# Nanobody variants against a Bacillaceae TNase-like protein

Target, a TNase-like domain-containing protein (possibly one domain of it): MQPYFYNAECIGVTDGDTCTVKIDVGFGFSTIQKLRFLGVNTPERHVEGYEEATQFTEDKILNKEIIINTHKKDAFGRWLADIYYKEDDAYRSLNEDLLTNELAVVYK

Starting nanobody: QVQLQESGGGLVQAGGSLRLSCAASGRIYSNAIFGWFRQAPGKEREFVAAISLSDGSTNYADSVKGRFTISRDNAKNTVYLQMNSLKPEDTAVYYCAALNFPSPLLKDEYWGQGTQVTVSS

A model of the two together, with the target as the first chain:
Amino acid sequence: MQPYFYNAECIGVTDGDTCTVKIDVGFGFSTIQKLRFLGVNTPERHVEGYEEATQFTEDKILNKEIIINTHKKDAFGRWLADIYYKEDDAYRSLNEDLLTNELAVVYK
Amino acid sequence: QVQLQESGGGLVQAGGSLRLSCAASGRIYSNAIFGWFRQAPGKEREFVAAISLSDGSTNYADSVKGRFTISRDNAKNTVYLQMNSLKPEDTAVYYCAALNFPSPLLKDEYWGQGTQVTVSS
Repeated sequence: MQPYFYNAECIGVTDGDTCTVKIDVGFGFSTIQKLRFLGVNTPERHVEGYEEATQFTEDKILNKEIIINTHKKDAFGRWLADIYYKEDDAYRSLNEDLLTNELAVVYK
Repeated sequence: QVQLQESGGGLVQAGGSLRLSCAASGRIYSNAIFGWFRQAPGKEREFVAAISLSDGSTNYADSVKGRFTISRDNAKNTVYLQMNSLKPEDTAVYYCAALNFPSPLLKDEYWGQGTQVTVSS
């Protein structure tokens, strides 16, 4: 496994670009962390598109095992991350899929 | 820089006991995780036991559960493996390893040199 790649389980979804995960840190131990998806921005609550983006993220990762690539902790205590989920025996980038399905815009 | 030094290995008859020690030098963070692994000749290295320094919680391989006990002395940055009811199949080089976390997801991994445990029938 490359540095900063972890196996994790998504245990909660806040919105389309934010979730809570249980991360396998090794030797049979885990940590619970909040993730912010790197490079994308989904609509906030009460904005058009919020429900669609949130539902998409939930359908792909909620209560499922995923692979994450963590970068750095932001000012709000969330880890900026790339999210990879399994679909049809292949891993896909959730960050990219949100963009290609027009559920998010690019965010720096 | 962290260094790990194992001690306590040796020759023991089946049914006997040994206590391994792993002393860590360097900066050890409070959430570090220590583990013991072993490797017998011609076999892959396998997990034995681990302990979290933050809360003392432990994990054991099924093959040693009930016979081996991992413990810690945070004041000495030392972790122990008490091995009871030893069997010839426990014969291996035992390695101490540590996961050290300067930040919750910034993991550094360290390994000791190993200590030989030989269990005669």

The site centres on a target loop, Phe27 and Gly28, between strands carrying Val25, Gly26 and Phe29. The binder surrounds Phe27 with Ile33, Phe37, Phe47, Ala50, Ala97 and Leu99, while its Asn59 hydrogen-bonds to the loop's backbone. CDR3 extends over a neighbouring target surface that includes Tyr4, Tyr6, Ile23, Thr70 and Trp79.

Numbering runs sequentially along each chain, without an antibody scheme. All structures and binding outcomes are computed, and none has been tested experimentally. Each variant is built on and compared with the parent, the best design so far.

## 1. F34Y + L99V

The variant carrying F34Y + L99V is predicted to bind far worse than the parent. No reliable complex emerges. In the parent, CDR3 Leu99 lies against target Gly26 and Phe27, which a shorter valine may struggle to reach. CDR1 Phe34 only grazes Phe27, so its added hydroxyl could instead disturb the nanobody's own packing.

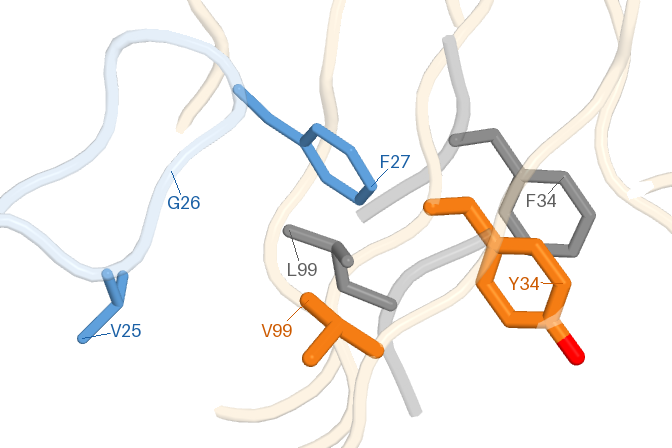
L99V and F34Y near target Val25, Gly26 and Phe27, with old side chains gray, new ones orange and target residues blue. Dashes in these pictures mark polar contacts in a single prediction; the discussion ignores those that don't recur across predictions.

## 2. S52R + K107V

Adding S52R + K107V is expected to weaken binding. In CDR2, Arg52 rests on target Phe29 as serine did. In CDR3, Lys107 had a hydrogen bond to the backbone of target Val25, whereas Val107 makes no lasting contact. That missing bond is the likelier cost.

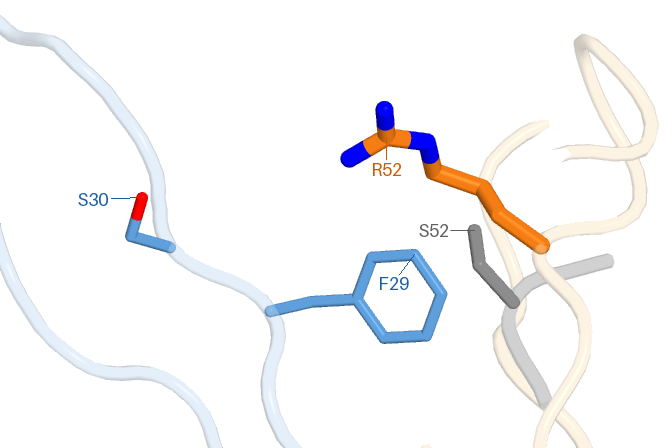
S52R beside target Phe29 and Ser30.

## 3. K107V + E109K

With K107V + E109K, the modelled grip on the target is worse. CDR3 position 109, previously without a stable contact, now lays a lysine against target Phe27, but the bond to target Val25 disappears again. Valine's side chain cannot donate a hydrogen bond, and the new packing apparently does not compensate.

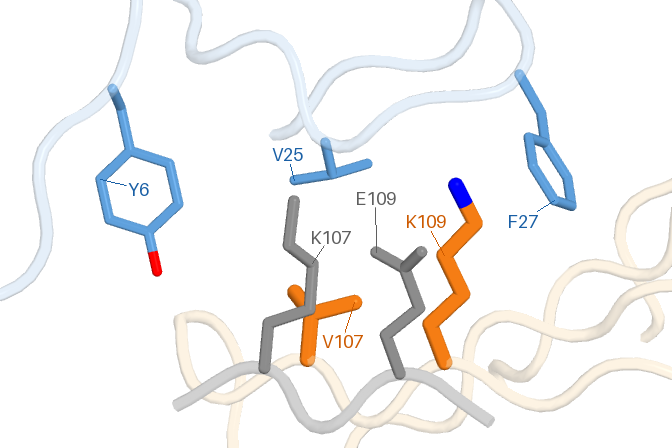
K107V and E109K with target Tyr6, Val25 and Phe27.

## 4. F34Y + S52F

For F34Y + S52F, the predicted verdict is a large loss. Phenylalanine might seem a natural partner for target Phe29, which Ser52 touches, but the binder finds no convincing placement. Both variants containing F34Y behave this way, casting suspicion on the tyrosine without isolating it.

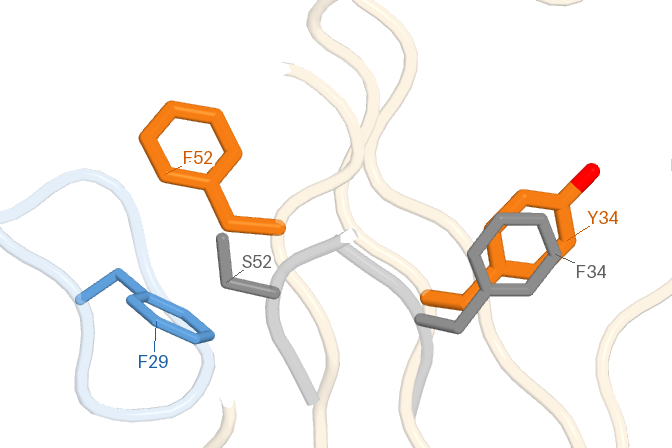
S52F and F34Y with target Phe29.

## 5. I33D + P104V

The I33D + P104V variant is predicted to underperform the parent. Binder Ile33 contacts both target Phe27 and Phe29, while aspartate keeps only Phe29. In CDR3, Val104 retains proline's contact with target Trp79 and adds target Gln33. Placing a charge beside the aromatic rings plausibly costs more than that addition returns.

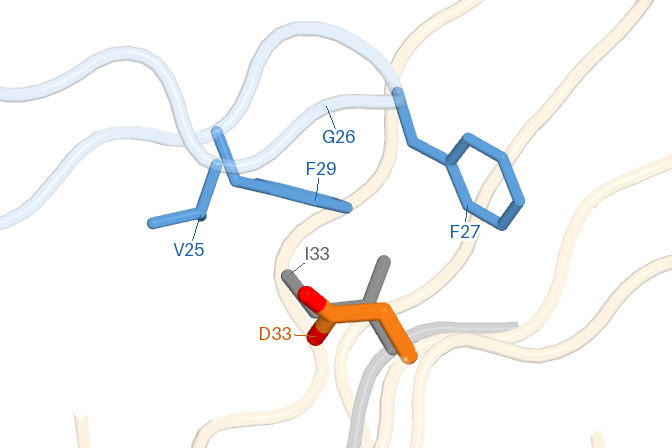
I33D with target Val25, Gly26, Phe27 and Phe29.

## 6. S103E

Adding S103E should tighten binding, by prediction. CDR3 Ser103 only brushes target Trp79. The longer glutamate packs against that ring and forms a salt bridge with target Lys73, and binder Leu106 also gains contact with Trp79. This lone mutation earns the credit, probably by supplying both reach and a complementary charge. The variant becomes the parent.

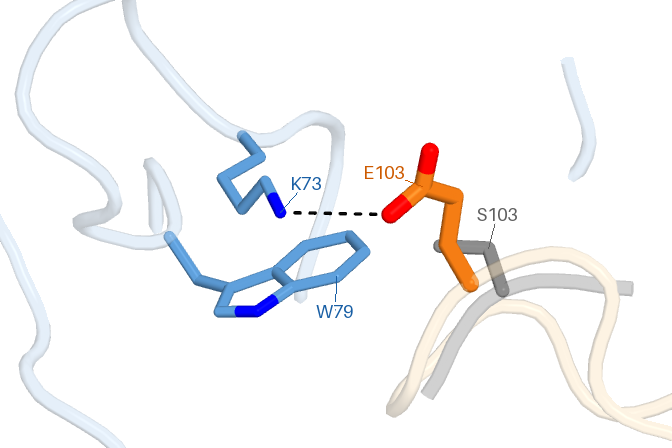
S103E with target Lys73 and Trp79.

## 7. A97I + K107I

With A97I + K107I, the predicted grip is much worse. The model cannot settle on a bound arrangement. CDR3 Ala97 sits directly against target Phe27, where isoleucine may be too bulky, and Ile107 cannot supply lysine's hydrogen bond to target Val25. Either could contribute.

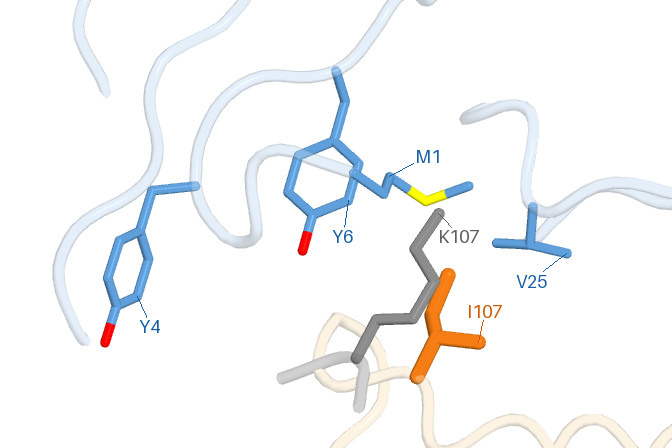
K107I with target Met1, Tyr4, Tyr6 and Val25.

## 8. P104H + L105I

P104H + L105I comes out as a large loss in predicted binding. His104 only skims target Gln33, Lys73 and Trp79. Ile105 keeps its backbone hydrogen bond to target Tyr6 and its packing on Thr70 and Trp79, but loses leucine's side-chain contacts with Tyr6, Ile23 and Gln33. Binder Glu103 also loses its salt bridge and ring contact, suggesting that this stretch of CDR3 fits as a unit.

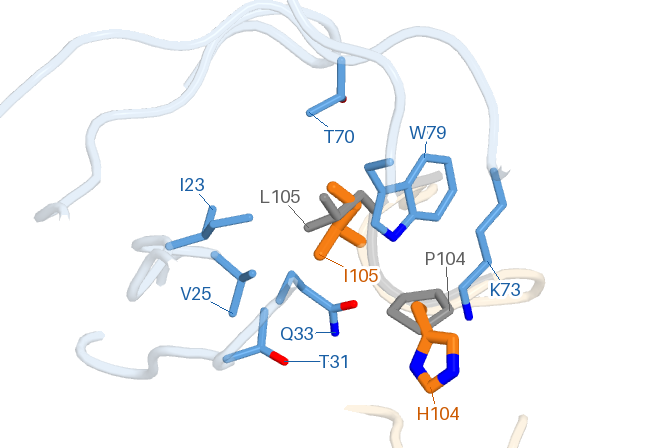
L105I and P104H with target Ile23, Val25, Thr31, Gln33, Thr70, Lys73 and Trp79.

## 9. I33L + L99A

Carrying I33L + L99A, the binder is predicted to fall far short of the parent. No dependable binding geometry is found. Both original residues touch target Phe27. Alanine removes most of the side chain at 99, and leucine changes the branching at 33, so the pocket around the ring may no longer fit.

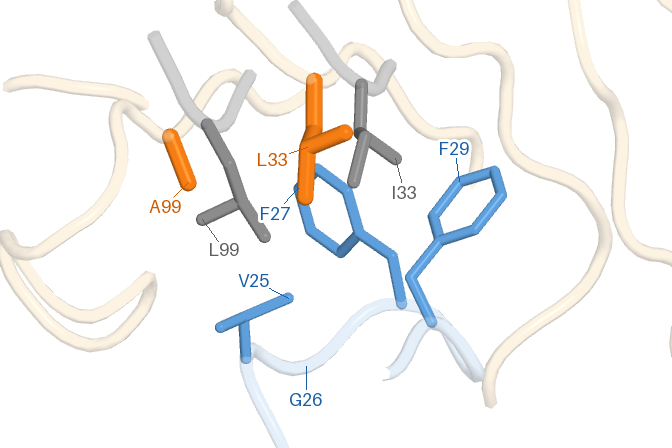
I33L and L99A with target Val25, Gly26, Phe27 and Phe29.

## 10. S52L + K107P

Adding S52L + K107P is expected to make binding much weaker. Leu52 preserves the contact with target Phe29. Pro107 gives up the hydrogen bond to target Val25 and makes only glancing contact with Tyr4 and Tyr6. Proline also restricts the backbone, which may distort CDR3.

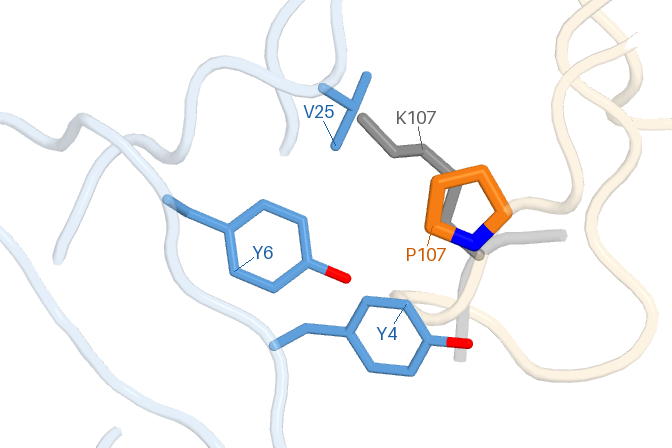
K107P with target Tyr4, Tyr6 and Val25.

## 11. F101T

With F101T alone, the computed grip is far worse. CDR3 Phe101 packs against target Val25, while the small, polar threonine has no persistent contact. The losses spread: binder Leu99 leaves target Gly26, Pro104 leaves target Trp79, and Leu105 leaves target Gln33. The ring probably braces CDR3 as well as covering Val25.

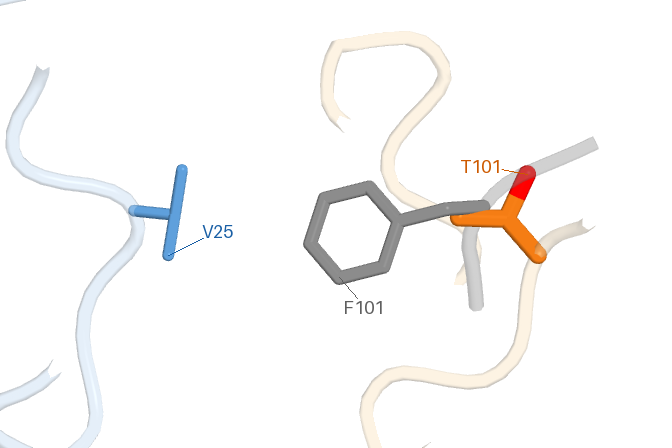
F101T beside target Val25.

## 12. S52R + K107P

The predicted verdict on S52R + K107P is a large loss. Arg52 packs on target Phe29 and adds a hydrogen bond to the backbone of Ser30. However, Pro107 loses the bond to target Val25 and scarcely reaches Tyr6. Binder Glu103 loses its salt bridge, and both it and Leu106 leave target Trp79. Disruption of CDR3 seems to outweigh the added CDR2 bond.

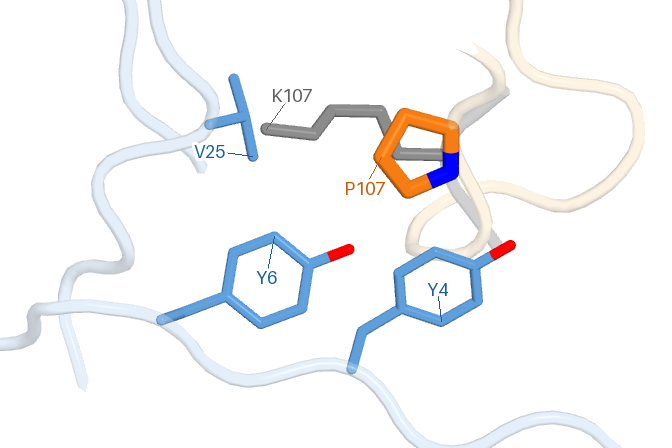
K107P near target Tyr4, Tyr6 and Val25.

## 13. A97P + L99I

The variant with A97P + L99I is predicted to bind far less well than the parent. Its position on the target is unresolved. Both mutations alter the wall around target Phe27: proline removes a backbone hydrogen-bond donor, and isoleucine branches closer to the backbone than leucine. Their effects cannot be separated.

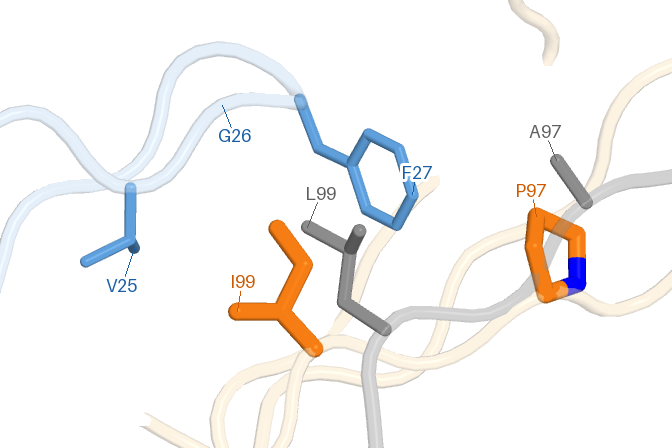
L99I and A97P with target Val25, Gly26 and Phe27.

## 14. G35P + S57G

Adding G35P + S57G is expected to weaken binding sharply. No credible complex forms in the model. CDR1 Gly35 and CDR2 Ser57 only graze target Phe27 and Phe29, respectively, so direct contacts explain little. Proline may strain the binder's backbone or fill space that Phe27 needs.

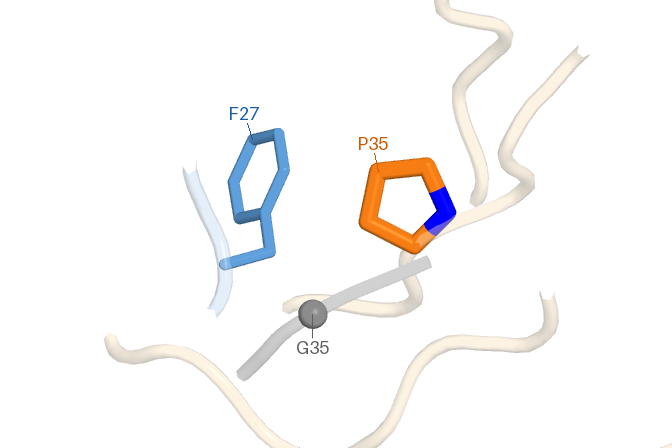
G35P beside target Phe27.

## 15. I51Q + S52R

With I51Q + S52R, the binder is predicted to grip better. CDR2 position 51 remains marginal to target Phe29. Arg52 keeps the Phe29 packing and reaches the backbone of target Ser30 with a hydrogen bond, this time with binder Lys107 intact. Arginine's long chain and polar tip offer a plausible explanation, although Gln51 may contribute. Both mutations enter the parent.

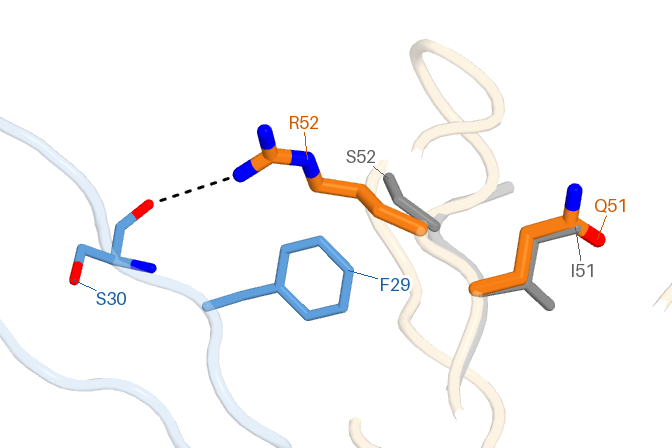
S52R and I51Q with target Phe29 and Ser30.

## 16. L99S + L105M

L99S + L105M registers as a large loss in predicted binding. No trustworthy bound structure results. Serine puts a small polar group where Leu99 covered target Gly26 and Phe27. Flexible methionine replaces Leu105, which fitted among target Tyr6, Ile23, Gln33, Thr70 and Trp79. Both hydrophobic patches may suffer.

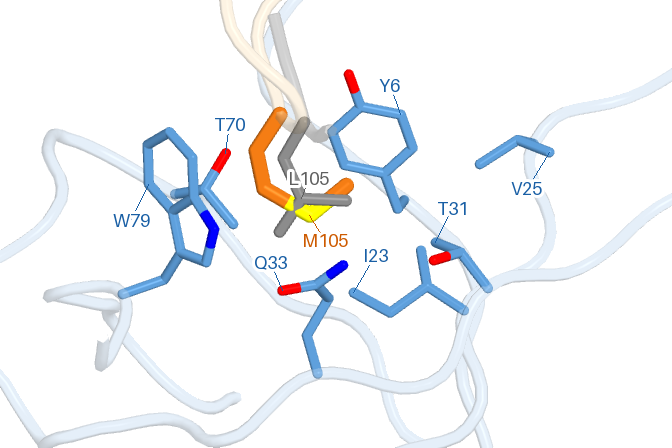
L105M with target Tyr6, Ile23, Val25, Thr31, Gln33, Thr70 and Trp79.

## 17. P104A + D108Q

Carrying P104A + D108Q, the binder is predicted to outperform the parent. Ala104 only brushes target Gln33 and Trp79, where proline packed on Trp79. In CDR3, Gln108 loses aspartate's faint contact with target Tyr4. These contacts do not explain the gain, though a freer backbone or the removal of a charge might. Both mutations are kept.

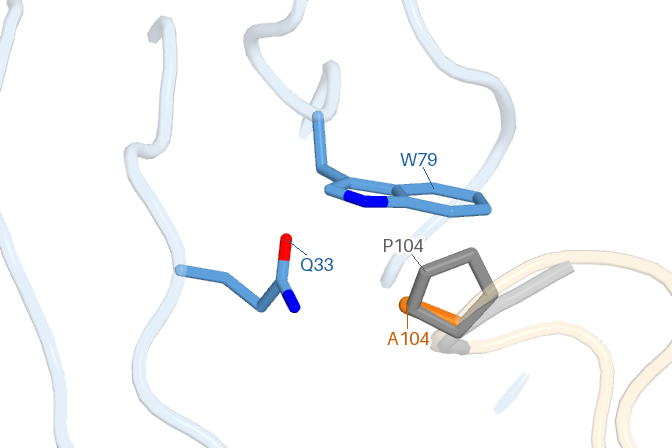
P104A with target Gln33 and Trp79.

## The resulting design

The best design carries I51Q + S52R + S103E + P104A + D108Q. It is predicted to bind far better than the start, with a confidently modelled interface.

Its sequence: QVQLQESGGGLVQAGGSLRLSCAASGRIYSNAIFGWFRQAPGKEREFVAAQRLSDGSTNYADSVKGRFTISRDNAKNTVYLQMNSLKPEDTAVYYCAALNFPEALLKQEYWGQGTQVTVSS

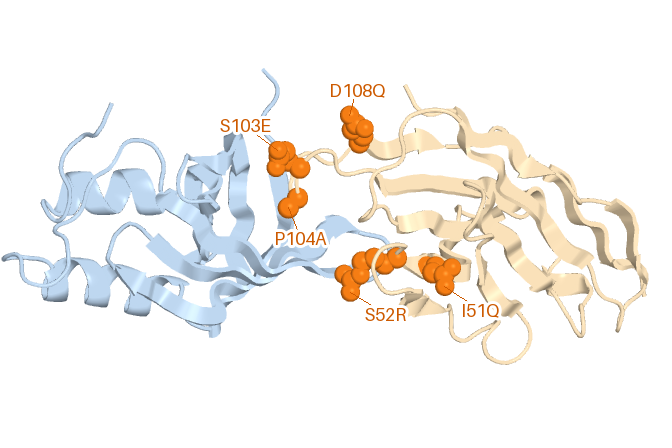
The whole final complex, with the target pale blue, the binder pale orange and side chains that differ from the start as orange spheres.

## What this target wants

The predictions favor a snug hydrophobic pocket for target Phe27, built from binder Ile33, Phe37, Phe47, Ala50, Ala97 and Leu99, with Asn59 bonding to the target loop's backbone. Every variant altering Ala97 or Leu99 fares much worse, although each carries a second mutation.

Along CDR3, they favor a large hydrophobic ring at 101 against target Val25, leucine at 105 between target Tyr6 and Trp79, and Leu106 against target Tyr4 and Trp79. Around this packing, long charged side chains appear useful: Glu103 pairs with target Lys73, Lys107 bonds to the backbone of target Val25, and Arg52 in CDR2 bonds to that of target Ser30. Only positions 101 and 103 are tested singly. Gln51, Ala104 and Gln108 accompany gains without a clear contact role.

The predictions argue against replacing Lys107 with a nonpolar residue or Phe101 with a small polar one. Less directly, they disfavor a negative charge at binder position 33, tyrosine at 34, and proline at 35 or 97. New contacts appear to help when the Phe27 pocket and the existing CDR3 anchors stay intact.